# Fitting a nanobody to a Eubacteriales morphogenetic protein

A surface rich in charged side chains is already well served by water. A binder must replace the hydrogen bonds it displaces while fitting whatever nonpolar surface is available. This site on a morphogenetic protein from Eubacteriales poses that problem across helices, strands and loops, where aspartates, glutamates and arginines mingle with hydrophobic residues. All structures and outcomes here are computed, not measured.

The target sequence is: MKRSDLLQIAKPILFNTDMVRATLDDQKTSTRRVVKKKYSNTELKMKTDKYGSRLIEIQKDIEGETYGQKQDGGSWHRLRAYIEPKPPYRPGDILYVRETWWRNYYHQYGKYFYRADGEEVQIPVITGGTALHRKADGLKWHPSIHMPKEAARLFLRVTEVRVEPLQDITPQEAYLEGARCTCMTPVPECAGNKDEFIKIWNNTVKKKDLPLYGWDANPWVWVIEFERLVCE

The starting nanobody is: DVQLVESGGGLVQAGGSLRLSCAASGFTFDVHAMYWGRQAPGKGREWVSGIGGHGRYTYYADSVKGRFTISRDNAKNTLYLQMNNLKPEDTALYYCARFDGSNRGKPYWGQGTQVTVSS

Backbone model:
Amino acid sequence: MKRSDLLQIAKPILFNTDMVRATLDDQKTSTRRVVKKKYSNTELKMKTDKYGSRLIEIQKDIEGETYGQKQDGGSWHRLRAYIEPKPPYRPGDILYVRETWWRNYYHQYGKYFYRADGEEVQIPVITGGTALHRKADGLKWHPSIHMPKEAARLFLRVTEVRVEPLQDITPQEAYLEGARCTCMTPVPECAGNKDEFIKIWNNTVKKKDLPLYGWDANPWVWVIEFERLVCE
Amino acid sequence: DVQLVESGGGLVQAGGSLRLSCAASGFTFDVHAMYWGRQAPGKGREWVSGIGGHGRYTYYADSVKGRFTISRDNAKNTLYLQMNNLKPEDTALYYCARFDGSNRGKPYWGQGTQVTVSS
């Protein structure tokens, strides 16, 4: 598929530099995103019926009163309202990865550089008719959120979306998230992969949100599985 | 339809060398990281080495670093493991694997090829 075709339909996804590197290495093939509640007087739970299982956000029981779902045969006093949270992506979606970037504004065609390729950038310099390269001093990387779509080089196809509690992640699944044990053996089964994932997760959650969405809260997460695309 | 077929195992004396091959089919080989695992008698399966889709990134278990070299030929859809300076503790059934999120986090394994290192 041509890059121009992918750009027309691709949705953005933001990865930090370490996650981009893991994706370019074909290690990272999944990502987890917290399921956020829309309302404060609700809870998230699995609903299973003849059409399958899905996550719902449902009104909490009021203290001192019983509220129920009549179809389950329970002794509920009234039907509780619920909504279905929408996943951020669906199977078949094409994604483009926004990553930490820089642009050489002296280059005629605006060449893009990516932090995932190296912390330092070598810029060609002409001195006395001789082409040389030098380190770009004072380089300040631009945040991924500001990366223009035309700078995208990494495209993904979403293969599966599911929902599960965050703490259900295994060490091998943490490896597929791009977490790498800092021990001597960065193999998929290393228990340290999960420890590293926990650190990454909590560092990406705002301090005020840790009680709701940190590792210890064991929130519901969307698990988004993907494969890297080859552009023509 | 993922198929992984290993070959190149055999009996070799300590200090010897073997080259394992894994023929892959049923998927786009060059965008998937590939791995070697092994299972010694009476032990669980362990990961040995891995390589990214384009071969630029590799890793090795500490027990094989400096002795084993993983490589791939994407034009032939083939994964390799060059094993040098073999030791009796390398005796195992060696498996090729594709490991990513596409199989609900479970590896796709081949049937394996036996490597036996005599003293």

Residues are numbered sequentially along each chain, without an antibody numbering scheme. CDR1, CDR2 and CDR3 are the binder's variable loops.

## Trial 1: Y57T

The binder's Tyr57, in CDR2, rests against the target's Asp25 and Arg180. The predicted effect of Y57T on binding is favorable, and the mutation is kept.

Thr57 stays against Asp25 and adds a hydrogen bond to it, while the binder's His54 gains contact with the target's Arg228. The shorter side chain probably places its hydroxyl better for the carboxylate.

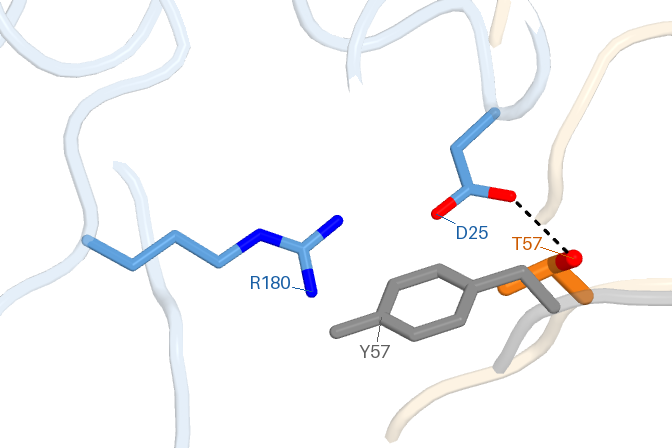
Y57T beside the target's Asp25 and Arg180, with the old side chain gray, the new one orange and target residues blue. Only one of the repeated predictions is pictured each time, with dashes for its possible hydrogen bonds; some don't hold up in repeat predictions, and the text doesn't count them.

## Trial 2: D30E/A33M

In CDR1, Asp30 only grazes the target's Arg228 and Val230, and Ala33 touches its Asp26. With D30E/A33M, modelled binding improves, so both mutations carry forward.

Glu30 lies against Val230 and makes a backbone hydrogen bond to Arg228, while Met33 reaches both Asp26 and neighboring Gln27. The binder's Tyr60 adds a backbone hydrogen bond to the target's Thr185. Greater reach may help, but neither mutation can be credited alone.

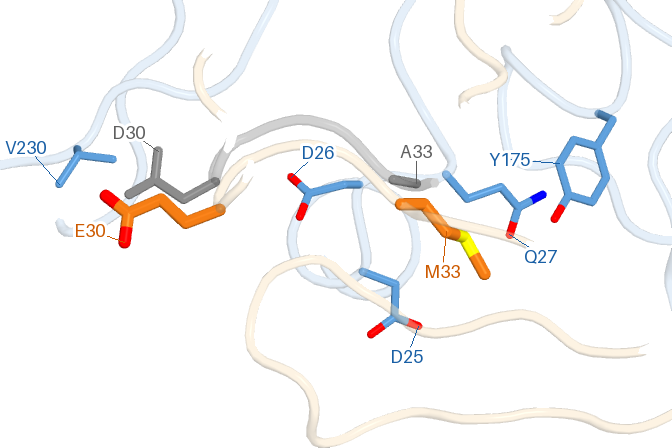
D30E/A33M with the target's Asp26, Gln27 and Val230.

## Trial 3: M33K/H54W

This pair replaces Met33, which covers the target's Asp26 and Gln27, and CDR2's His54, which meets its Arg228. The variant is predicted to fall far below the best design so far.

No reliable binding arrangement emerges, so contacts cannot explain the loss. Burying lysine's charge or accommodating tryptophan's bulk could each be costly.

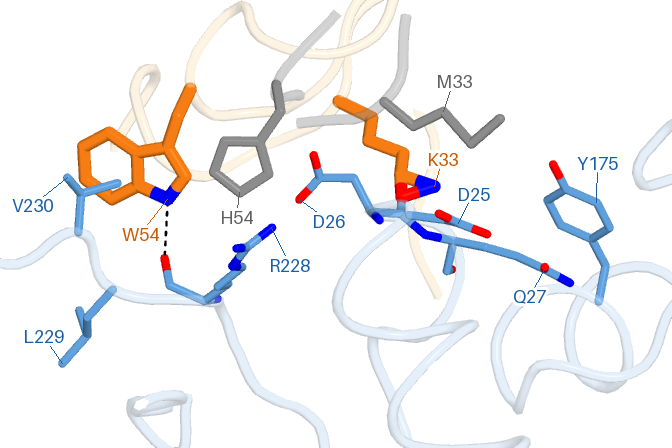
M33K/H54W with the target's Asp26, Gln27 and Arg228.

## Trial 4: D100M

Asp100, in CDR3, touches the target's Thr29. The computed effect of D100M on binding is strongly unfavorable.

The variant cannot be placed with confidence. Perhaps the short, polar aspartate supports a loop shape that methionine does not.

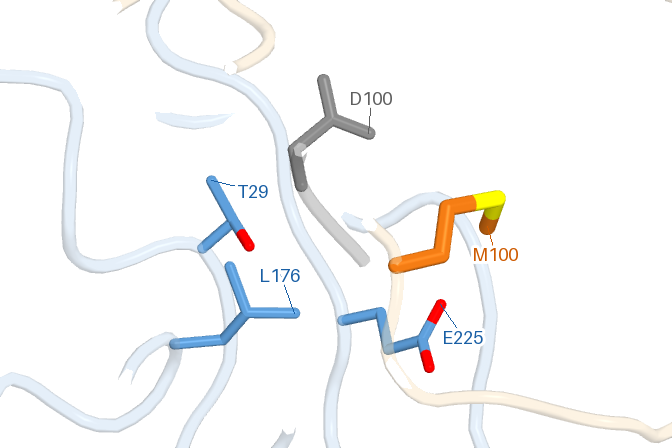
D100M with the target's Thr29, Leu176 and Glu225.

## Trial 5: V31F

Val31, in CDR1, sits against the target's Arg228. V31F introduces an aromatic ring, and predicted binding suffers greatly.

There is no trustworthy complex to inspect, though the ring may be too large for the space valine occupies.

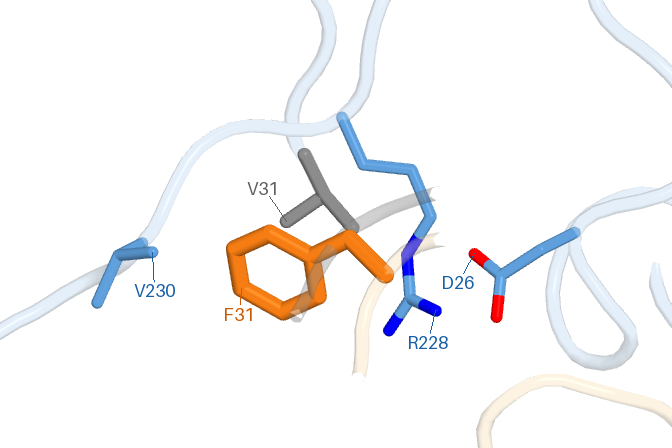
V31F with the target's Asp26, Arg228 and Val230.

## Trial 6: Y35P

Tyr35, in CDR1, hydrogen-bonds to the target's Tyr175 and nestles against that residue and Pro188. With Y35P, the binder is expected to underperform the best design so far by a wide margin.

Pro35 makes no lasting contact and the binder shifts, losing contacts with the target's Gln27, Asp25 and Thr185. Proline removes both the aromatic ring and the hydroxyl, and may also distort the backbone.

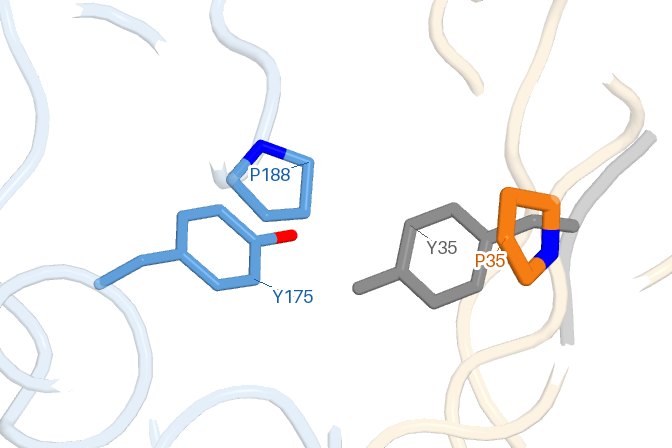
Y35P with the target's Tyr175 and Pro188.

## Trial 7: E30R

The binder's Glu30 touches the target's Val230 and makes a backbone hydrogen bond to its Arg228. The modelled effect of E30R on binding is very unfavorable.

Arg30 keeps the Val230 contact but loses the hydrogen bond. A positive charge may be unwelcome near Arg228.

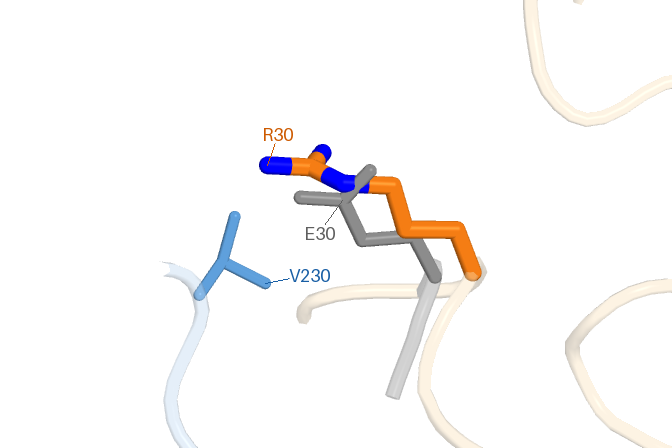
E30R with the target's Val230.

## Trial 8: F99L

Phe99, in CDR3, contacts the target's Gln172, Tyr175, Leu176 and Pro188. F99L trims this side chain, and predicted binding strengthens. This becomes the best design so far.

Leu99 retains all those partners except Gln172. The binder's Arg104 gains hydrogen bonds to the target's Asp168 and Thr170 and contact with Glu173, although binder residues Asp62 and Asp100 lose their respective links to Thr185 and Thr29. Leucine plausibly covers the hydrophobic patch while letting CDR3 settle differently.

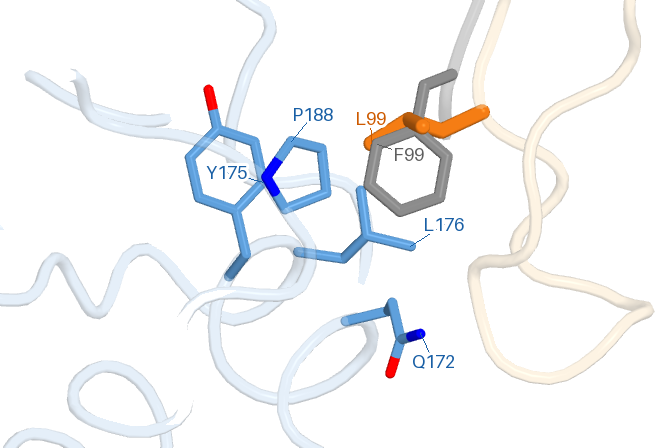
F99L with the target's Gln172, Tyr175, Leu176 and Pro188.

## Trial 9: E30R with Leu99 in place

E30R returns in a binder whose Glu30 now touches only the target's Val230. The variant is predicted to underperform the best design so far.

Arg30 still meets Val230, and the binder's His54 even gains packing and a hydrogen bond with the target's Arg228. These contacts do not explain the decline, though charge repulsion remains possible.

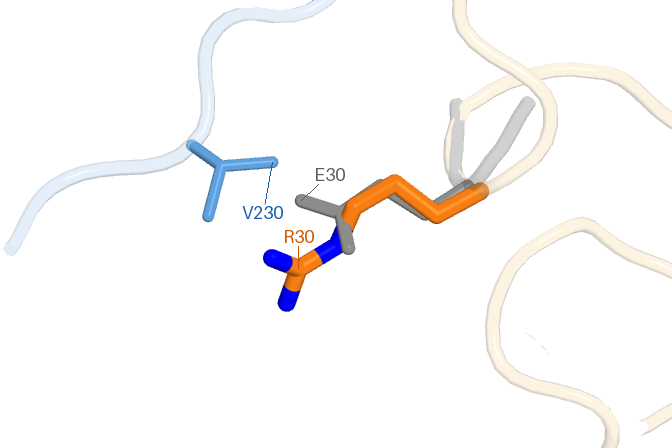
E30R beside the target's Val230.

## Trial 10: E30R/G52K

Glu30 rests on the target's Val230, while Gly52, in CDR2, just brushes its Asp25. The computed effect of E30R/G52K on binding is severely unfavorable.

Arg30 keeps its contact. Lys52 forms a salt bridge with Asp25 but approaches the target's positively charged Arg180. The binder's Thr57 loses its hydrogen bond, and its Val31 and Met33 lose contact with Arg228 and Gln27, respectively. The salt bridge apparently cannot offset this disruption, although lysine's own share is not isolated.

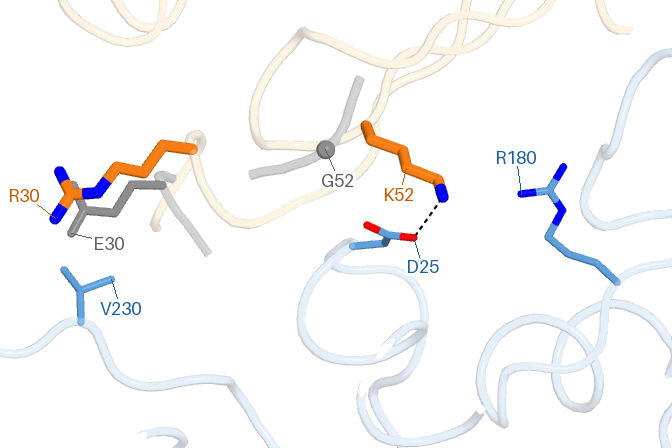
E30R/G52K with the target's Asp25, Arg180 and Val230.

## Trial 11: V31I

The binder's Val31 leans on the target's Arg228. V31I adds a single carbon, and modelled binding weakens.

Ile31 contacts the target's Glu227 instead. Together with V31F, this suggests little room for anything larger than valine.

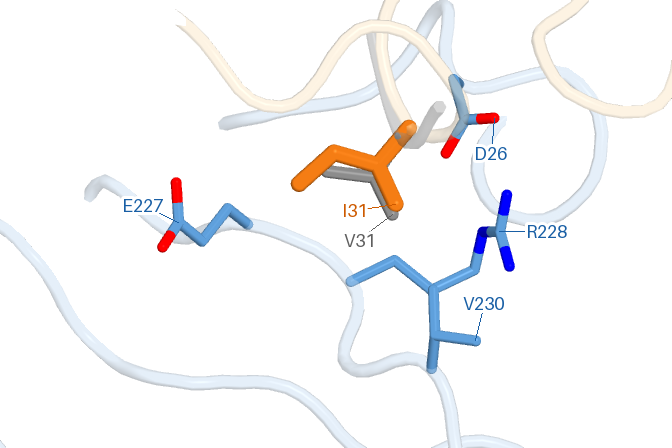
V31I with the target's Glu227 and Arg228.

## Trial 12: V31F/M33A

This pair enlarges Val31, beside the target's Arg228, and shortens Met33, which spans its Asp26 and Gln27. Predicted binding falls far short of the best design so far.

The binder's placement is uncertain. Phe31 was damaging alone earlier and may be enough to explain this, while alanine's contribution remains unresolved.

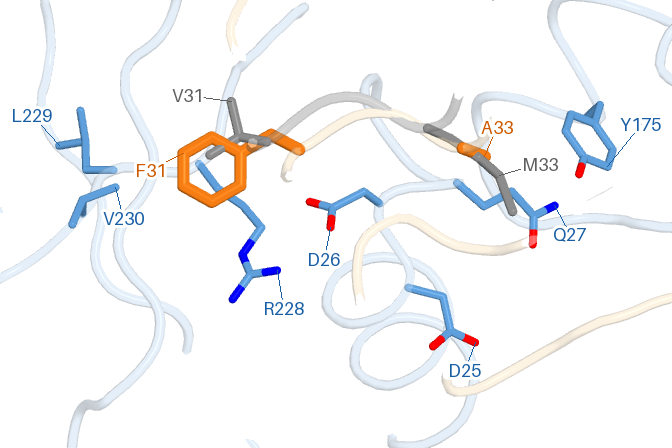
V31F/M33A with the target's Asp26, Gln27 and Arg228.

## Trial 13: S102R

Ser102, in CDR3, scarcely reaches the target's Glu160 and Glu225. The expected effect of S102R on binding is about neutral, and serine stays.

Arg102 also only skims these glutamates. Nearby opposite charges probably offer little unless they pair closely.

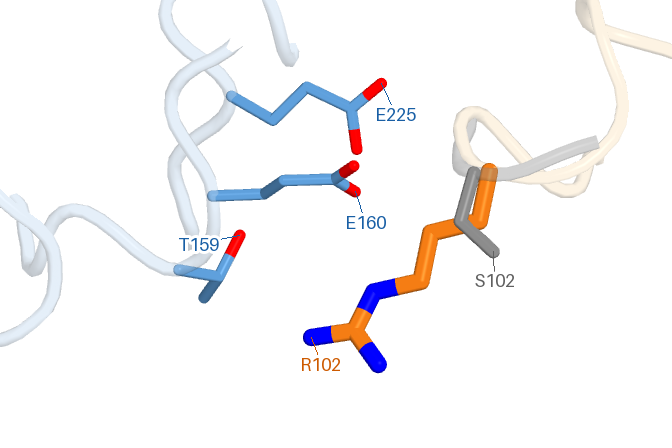
S102R with the target's Thr159, Glu160 and Glu225.

## Trial 14: R104A

Arg104, in CDR3, forms salt bridges with the target's Glu164 and Glu173, despite lying near its Arg162. It also hydrogen-bonds to the backbone of Asp168 and, through its own backbone, to Thr170. R104A removes most of the side chain, and predicted binding is impaired.

Ala104 preserves only the Thr170 bond. Arginine's salt bridges and side-chain hydrogen bonding seem to outweigh any repulsion from Arg162.

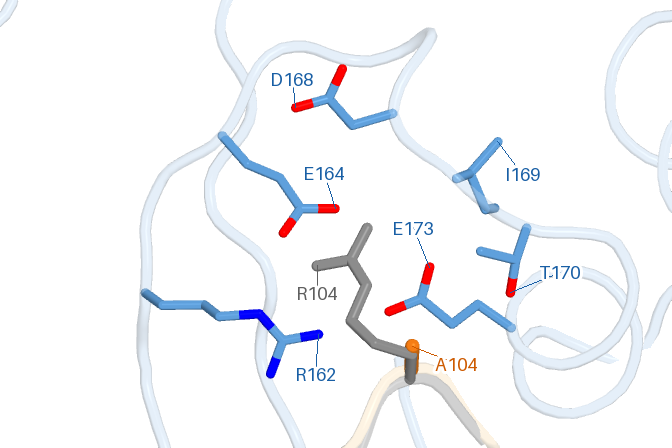
R104A with the target's Arg162, Glu164, Asp168, Thr170 and Glu173.

## Trial 15: L99G

The binder's Leu99 lies against the target's Tyr175, Leu176 and Pro188. With L99G, computed binding is much poorer than in the best design so far.

No dependable complex results. Glycine probably leaves the hydrophobic patch uncovered and makes CDR3 more flexible.

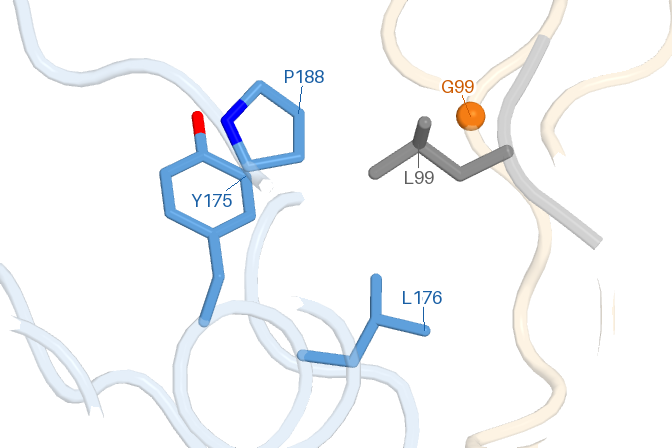
L99G laid onto the earlier design's pose, with the target's Tyr175, Leu176 and Pro188.

## Trial 16: R104S/G105S

Arg104 bridges the target's Glu164 and Glu173, while its neighbor Gly105 lightly touches the target's Gln172, Glu173 and Leu176. The predicted effect of R104S/G105S on binding is strongly unfavorable.

The model settles on no convincing arrangement. Serine cannot form arginine's salt bridges, and replacing glycine may crowd or strain the loop, but the two effects cannot be separated.

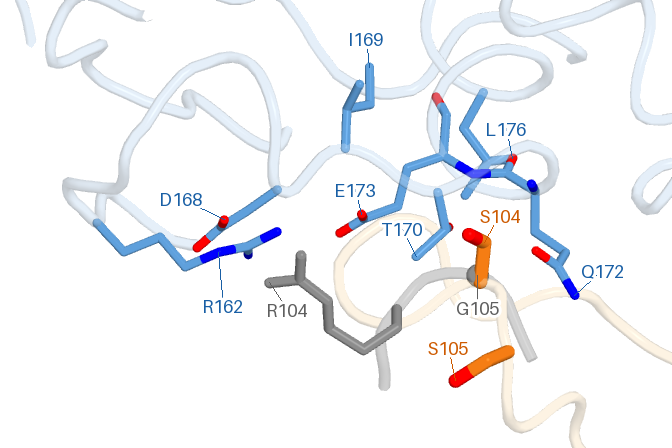
R104S/G105S laid onto the earlier design's pose, with the target's Asp168, Thr170, Gln172, Glu173 and Leu176.

## The design carrying D30E/A33M/Y57T/F99L

The best design overall comes from trial 8. Its predicted binding is far better than that of the starting nanobody, and its interface is modelled with moderate confidence.

Its sequence is: DVQLVESGGGLVQAGGSLRLSCAASGFTFEVHMMYWGRQAPGKGREWVSGIGGHGRTTYYADSVKGRFTISRDNAKNTLYLQMNNLKPEDTALYYCARLDGSNRGKPYWGQGTQVTVSS

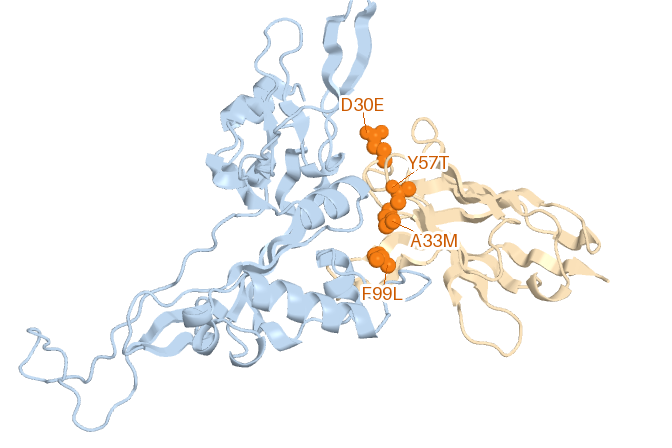
The whole final complex, with the target pale blue, the binder pale orange and side chains that differ from the start as orange spheres.

## What this target wants from a binder

The predictions favor nonpolar coverage of the target's Tyr175, Leu176 and Pro188. Leucine at binder position 99 does better than phenylalanine or glycine, and Tyr35 supplies both packing and a hydrogen bond. The binder's Trp47 and Tyr59 extend this surface and hydrogen-bond to the target's Glu189 and Arg180, respectively, though neither was varied.

Around that patch, they favor well-placed polar groups: Thr57 for the target's Asp25, and Arg104 for its Glu164 and Glu173. In CDR1, they prefer Glu30 and Met33, judged as a pair, with a compact valine at 31.

They disfavor arginine at binder position 30, extra bulk at 31, proline at 35 and methionine at 100. Replacing Gly52, His54 or Gly105 calls for caution, although each was changed only alongside another mutation. Adding positive charge is not enough on this acidic surface: it appears to help only where it pairs closely without disturbing neighboring contacts.